Scientist: Which surface does this minibinder cover on its target, a PPC domain-containing DNA-binding protein from an unclassified Spiroplasma?

The target sequence is MKLKMLQSNVYALRLEVEEEIVSTLEKIMLEKQWGFCQIQGIGAVKNCTLGYYVLERQDYDWVTISEMLELTSAMGSIAWDAMNPNIPLVHCHITVGNSEHKPFAGHLKSADIALTGEFFITVVSKEKVFRKIIPPHNIKLWDLN

The starting binder is SEIDRLKDVMRRILARLPSPDHESEARLLRSLIPGDSPEDVRLAIIYARNQARYYGVAAEQVDTPESAERALSAVLDRMQ

This is the structural model for those sequences.
Amino acid sequence: MKLKMLQSNVYALRLEVEEEIVSTLEKIMLEKQWGFCQIQGIGAVKNCTLGYYVLERQDYDWVTISEMLELTSAMGSIAWDAMNPNIPLVHCHITVGNSEHKPFAGHLKSADIALTGEFFITVVSKEKVFRKIIPPHNIKLWDLN
Amino acid sequence: SEIDRLKDVMRRILARLPSPDHESEARLLRSLIPGDSPEDVRLAIIYARNQARYYGVAAEQVDTPESAERALSAVLDRMQ
Repeated sequence: MKLKMLQSNVYALRLEVEEEIVSTLEKIMLEKQWGFCQIQGIGAVKNCTLGYYVLERQDYDWVTISEMLELTSAMGSIAWDAMNPNIPLVHCHITVGNSEHKPFAGHLKSADIALTGEFFITVVSKEKVFRKIIPPHNIKLWDLN
Repeated sequence: SEIDRLKDVMRRILARLPSPDHESEARLLRSLIPGDSPEDVRLAIIYARNQARYYGVAAEQVDTPESAERALSAVLDRMQ
């Protein structure tokens, strides 16, 4: 990957072939120790695993699409885990398109870069922002208190 | 090797993580353990340093694969 500071709080990130989006963002966050980030990007991916949260089961349905897809939008944040404050938490939703221009969308679990990934990272806080389970929910949410 | 020993203790930590509340830490460890690149080794040392600080492990400087392995061995002992 290539990372370039554009302004004091804005970075351009180019992901390279075979890099997995979520783990690469986690590694960047671990190295840089930023407090809280907004992310957005486009590119091309393969082996994309998408989730849909089924409310009545309080759990995700997952699908993996092995073929190359256009990453037409990725939008999310990088925060920290309240249970272990040194563990980055990427939360990203994406839309992808196949060779027939059919869209698929969902919660991003993982996706490998097939050609390039072009992201902006905005560091929106120097202080760590955490995610934790806030009852009655069973997933980690931003703790903004 | 020093790197192999560091990765062995990281695998032991991964095996001890209670699921599902630690899935993000497990994913991070699964991404770092296979990598032998200088970048991945450096990130494993940063992880070890941060976890040692969080678990209150003694103030040895954590800046090599060997010191990171020692730090994570002590972290593993405190995870109970």

Colleague: It covers a target helix carrying V22, E26, K27, L30 and E31, and a loop running from M83 to I87. The binder meets them with its second and third helices and the loop before the second. All structures and binding effects here are computed, and none is an experimental measurement. Each round is compared with the reference, the best design up to that point.

Scientist: What does R27E do in the binder's second helix?

Colleague: It is predicted to be strongly deleterious. The arginine lies against target V22 and forms a salt bridge with E26. Glutamate loses both and puts a negative charge beside E26. It finds a salt bridge to target K109, but that apparently cannot offset the repulsion and lost contacts.

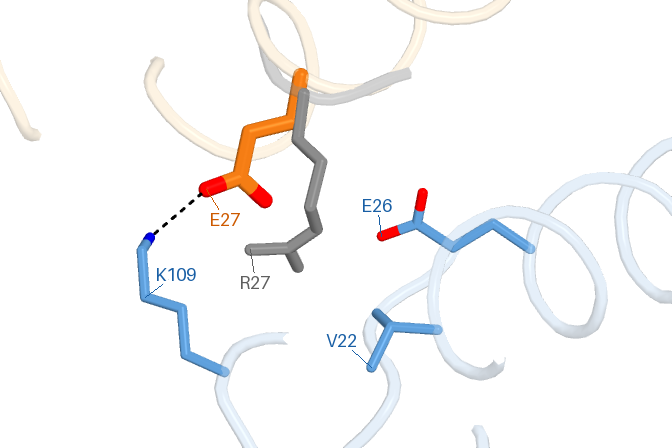
Binder R27E near target V22, E26 and K109, with the old side chain gray, the new one orange and target residues blue. Throughout, dashed lines are the polar contacts of just the one model drawn; the text goes by what most predictions agree on, which may be fewer bonds.

Scientist: What about D21S in the loop, with Q51I in the third helix?

Colleague: The pair is predicted to be strongly deleterious. Binder D21 rests on target M83 and makes a backbone hydrogen bond to K140, while Q51 only grazes the target loop. The variant has no reliable modelled placement, so its contacts cannot tell us which substitution matters.

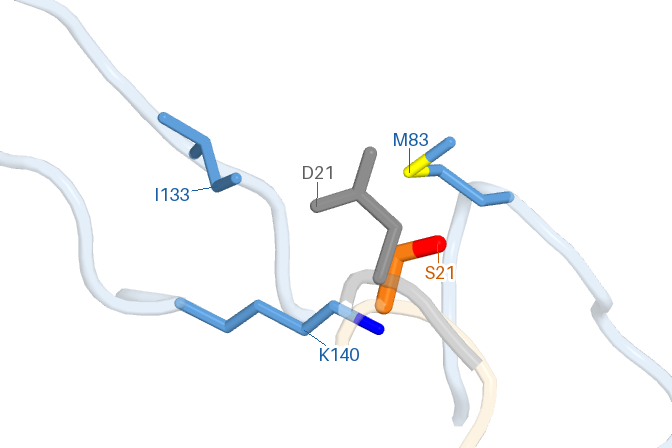
Binder D21S with target M83, I133 and K140.

Scientist: And D21S together with E25W, L28V and D40E?

Colleague: A strongly deleterious effect is predicted, again with no trustworthy binding position. Besides D21, this alters binder E25, which hydrogen bonds to target N84 and touches I87; L28, which meets target L30; and D40, which pairs with target K27. D21S is common to both rounds, which makes it suspect, but it never appears alone.

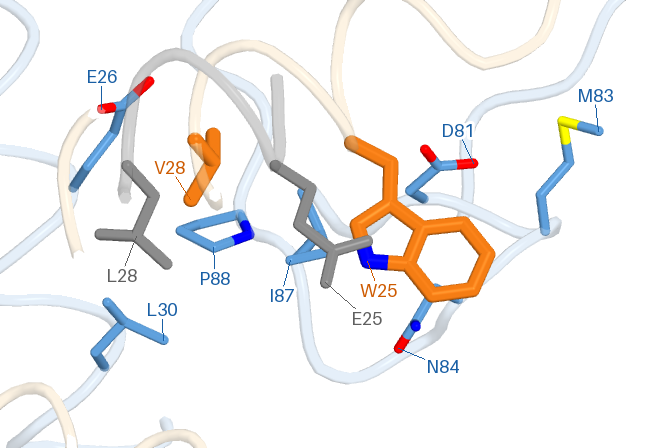
Binder E25W and L28V with target E26, L30, M83, N84 and I87.

Scientist: How does Y54F fare in the third helix?

Colleague: It is predicted to be beneficial, and becomes the reference. The ring still sits against target N84 and P85, though the hydrogen bond to the M83 backbone goes with the hydroxyl. Binder R27 also gains packing against target E26. Perhaps the ring does the useful work, and the hydroxyl's bond does not repay the cost of shedding water.

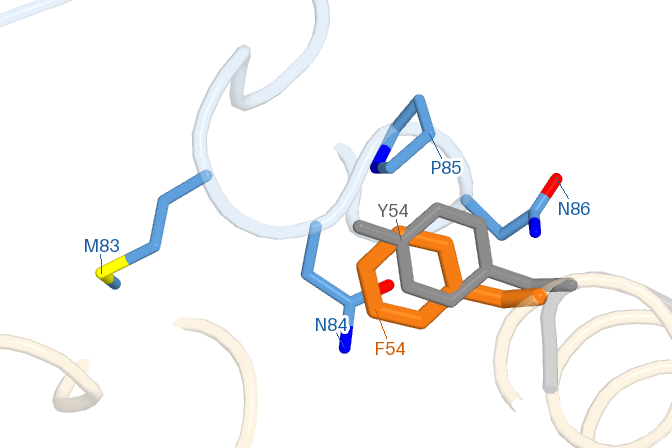
Binder Y54F beside target M83, N84, P85 and N86.

Scientist: What happens with L43F, in the same helix?

Colleague: The prediction is strongly deleterious. Leucine fits against target K27, L30 and E31, whereas phenylalanine keeps only K27. Binder I46 picks up target E31, but binder S31 loses a backbone hydrogen bond to K27. The rigid ring probably fits this spot less well than a branched aliphatic chain.

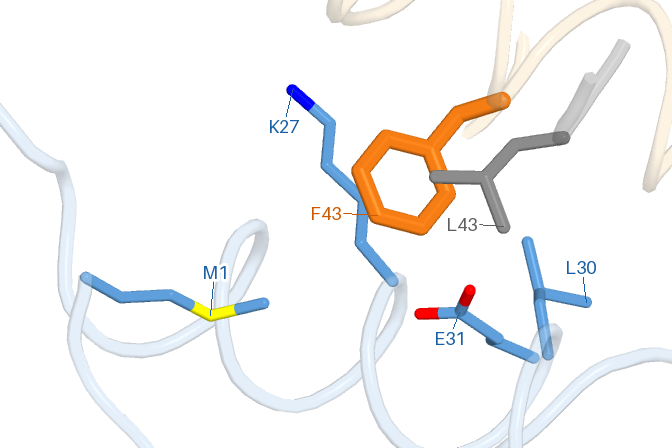
Binder L43F with target M1, K27, L30 and E31.

Scientist: Suppose R27N is combined with N50Y?

Colleague: Together they are predicted to be strongly deleterious. The short, neutral asparagine at 27 gives up the target E26 salt bridge and the V22 contact. Y50 keeps the contacts with target N86 and adds Q33, but binder L43 loses target L30. The missing salt bridge is a plausible cause, though the substitutions cannot be separated.

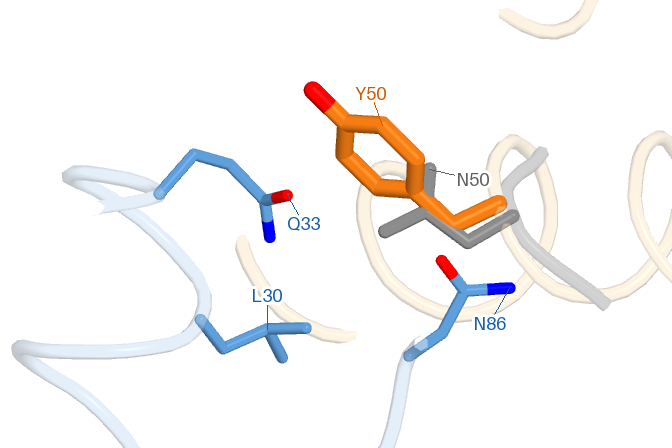
Binder N50Y near target L30, Q33 and N86.

Scientist: What comes of L32M, L43F, N50L and Q51Y?

Colleague: This set is predicted to be strongly deleterious. Binder M32 adds target L30 to its K27 contact, L50 also reaches L30, and Y51 finds no lasting partner. F43 touches target M1, K27 and E31 but again misses L30. Farther away, the binder loses its K140 hydrogen bond and its V22 contact, suggesting a shifted fit. L43F alone already carries a large predicted penalty.

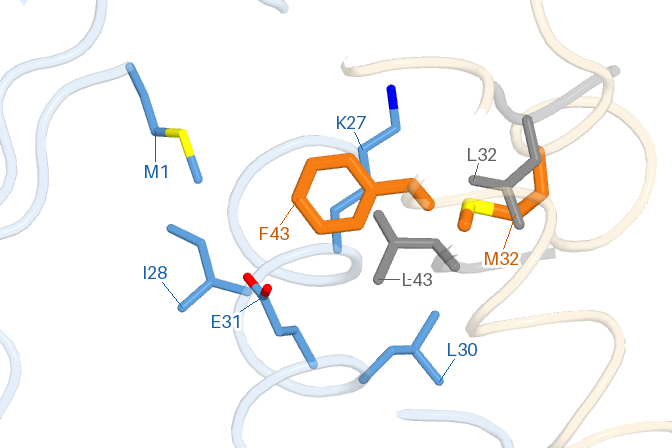
Binder L43F and L32M with target M1, K27, L30 and E31.

Scientist: How about H22Y in the loop, with R42F in the third helix?

Colleague: They come out as strongly deleterious in the prediction. Tyrosine rests on target M83 just as histidine does. Phenylalanine, however, only brushes target E31, where arginine makes a salt bridge. Losing that charge pair is the more visible explanation, although neither change is isolated.

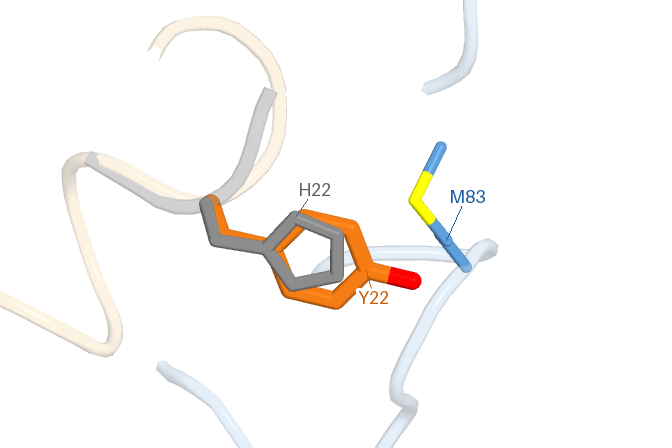
Binder H22Y beside target M83.

Scientist: And N50I with F54H?

Colleague: That combination is predicted to be strongly deleterious. I50 touches target L30 and N86 but lacks the backbone hydrogen bond to N86. The smaller, more polar H54 keeps target P85 and loses N84. Binder H22 and L43 also lose target M83 and L30, respectively, so the fit seems to loosen on both the loop and the helix.

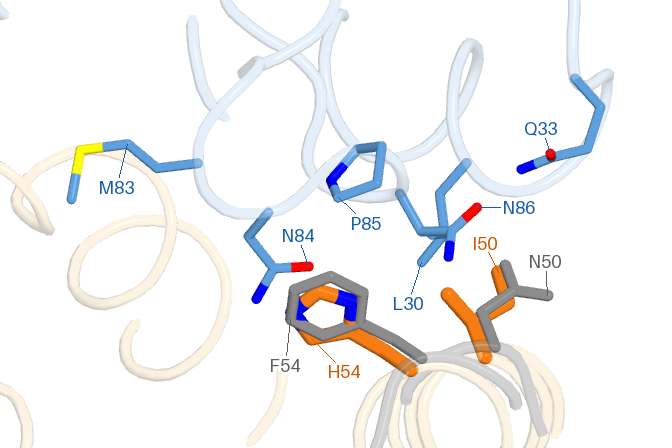
Binder F54H and N50I with target L30, N84, P85 and N86.

Scientist: What do S24A and N50G give?

Colleague: They are predicted to be beneficial, and both enter the reference. Binder A24, like the serine, only skims target E26, I87, P88 and L89. G50 loses side-chain packing on target N86 but keeps the backbone hydrogen bond, and binder Q51 gains a hydrogen bond to target N84. That bond also appears in poorer designs, so it cannot explain the gain by itself. Alanine may steady the second helix, or glycine may make room for the target loop.

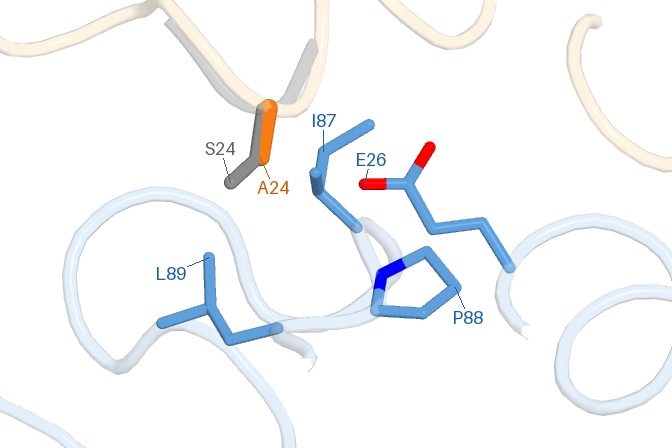
Binder S24A facing target E26, I87, P88 and L89.

Scientist: What is the effect of A24R?

Colleague: A deleterious one is predicted. Arginine reaches target L89 and hydrogen bonds to the V90 backbone, and binder R27 gains a bond to the target K109 backbone. Yet D21 loses its bond to target K140, and R27 its packing on target S23 and E26. The long side chain seems to win contacts by disturbing its neighbours.

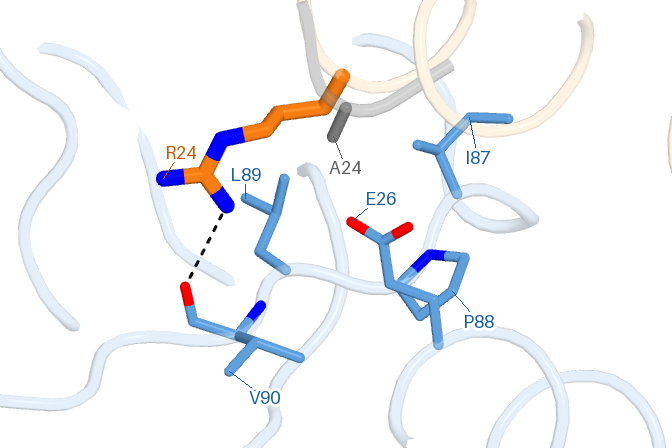
Binder A24R with target E26, I87, P88, L89 and V90.

Scientist: Where do L14E, P18G, E39F and A74G lead?

Colleague: The group is predicted to be beneficial, and all four join the reference. Binder positions 14, 18 and 74 have no lasting target contact before or after. In the third helix, E39 sits near the like charge of target E31, while F39 removes that repulsion and lies against target M1, K27 and E31. Binder Q51 loses its bond to target N84. E39F is the likeliest contributor, but the others could act through the binder's fold.

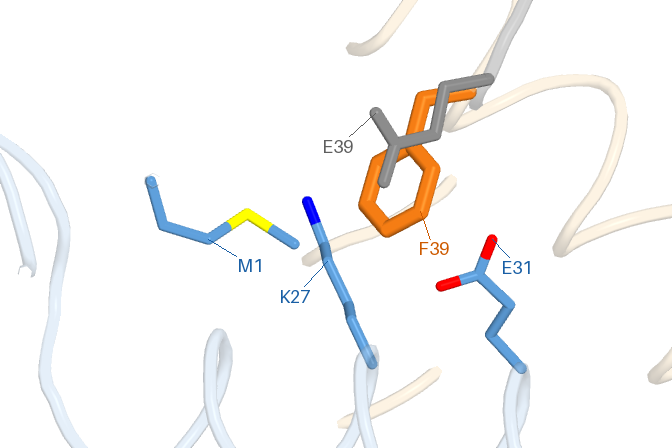
Binder E39F with target M1, K27 and E31.

Scientist: What about D21Y, R27I, R42H and G50Y?

Colleague: These are predicted to be deleterious. Binder Y21 keeps target M83 and K140 and adds I133, while Y50 touches target Q33 and N86 without the backbone hydrogen bond. I27 lies against target S23 and E26, but it and H42 give up the salt bridges to E26 and E31. The added packing apparently does not replace the lost polar interactions.

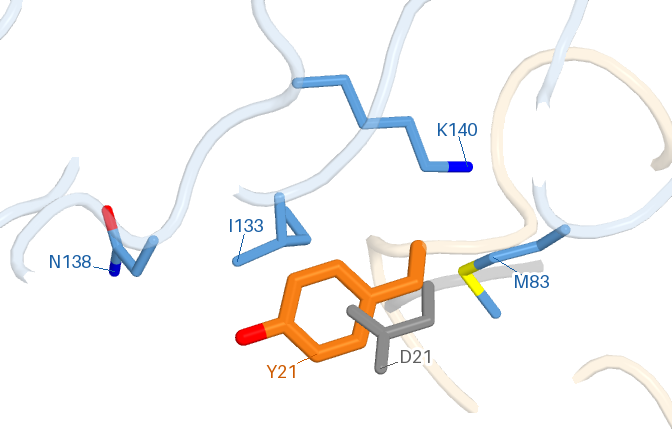
Binder D21Y with target M83, I133, N138 and K140.

Scientist: How do S31Q, D40Y, L43S and F54Y perform?

Colleague: The predicted result is strongly deleterious. Binder Q31 gains target S23, and Y40 trades the salt bridge with target K27 for a hydrogen bond and packing. S43 is too short to do more than graze target K27, L30 and E31. Y54 restores the bond to the target M83 backbone, but undoes a favorable substitution. Several changes could therefore share the cost.

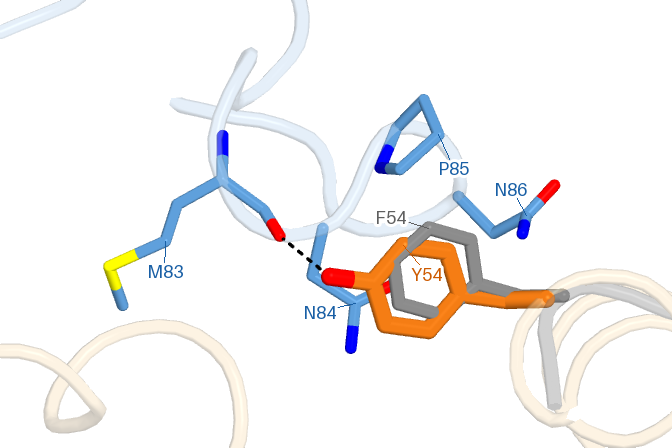
Binder F54Y beside target M83, N84, P85 and N86.

Scientist: And A24V with G50Q?

Colleague: The pair is predicted to be deleterious. Binder V24 presses against target I87 and L89, and Q50 adds a hydrogen bond to target Q33 and packing on N86. Meanwhile binder R27, L28 and Y47 lose target V22, L30 and I87, respectively. The larger side chains may hold the established contacts apart.

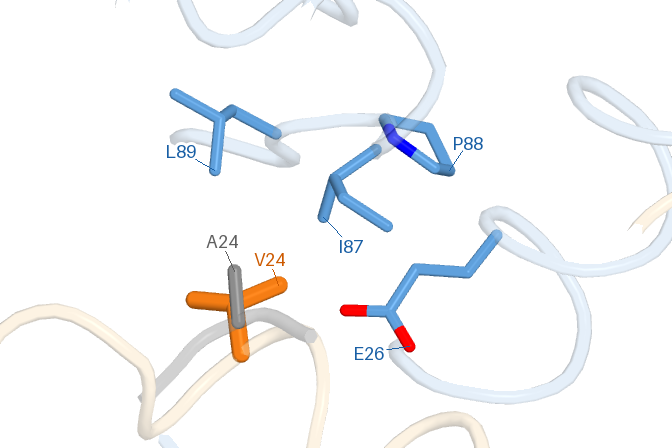
Binder A24V with target E26, I87, P88 and L89.

Scientist: What follows from D21N, A24R, R27K and S31E?

Colleague: They are predicted to be deleterious. Binder N21 keeps target M83 but lacks the K140 bond, and R24 again reaches target L89. The lysine at 27 preserves the salt bridge to target E26 but loses V22. Binder E31 gains target S23, while L32 loses target K27. Since A24R is unfavorable alone, this says little about the lysine.

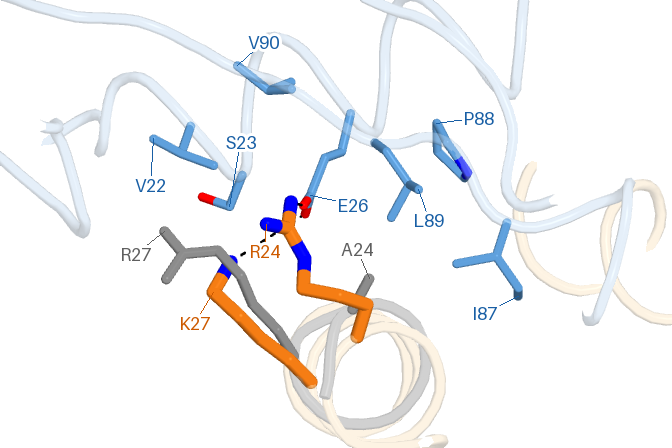
Binder R27K and A24R with target V22, E26, I87 and L89.

Scientist: Which design is best overall?

Colleague: The one carrying L14E, P18G, S24A, E39F, N50G, Y54F and A74G. It is predicted to be much better than the start, with a confidently modelled interface.

Its sequence is SEIDRLKDVMRRIEARLGSPDHEAEARLLRSLIPGDSPFDVRLAIIYARGQARFYGVAAEQVDTPESAERALSGVLDRMQ

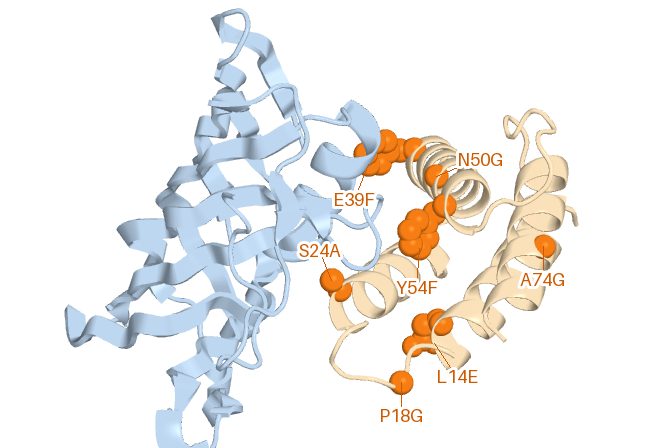
The final complex, with the target pale blue, the binder pale orange and side chains that differ from the start as orange spheres.

Scientist: So what does this target want from a binder?

Colleague: Along the target helix, the predictions favor complementary charges: binder R27 for target E26, D40 for K27 and R42 for E31. Between them, binder L28, L43 and I46 cover target L30, with L32 on K27 and F39 against M1, K27 and E31.

At the target loop, they favor phenylalanine at binder 54 against N84 and P85, with D21 and H22 on M83, and E25 and Y47 on I87. Small residues at binder 24 and 50 are preferred, though that evidence comes largely from combined substitutions.

The predictions argue against an acidic residue facing target E26, and probably E31, against phenylalanine at binder 43, and against bulk at 24. Added contacts tend not to pay when they displace the salt bridges or packing already there.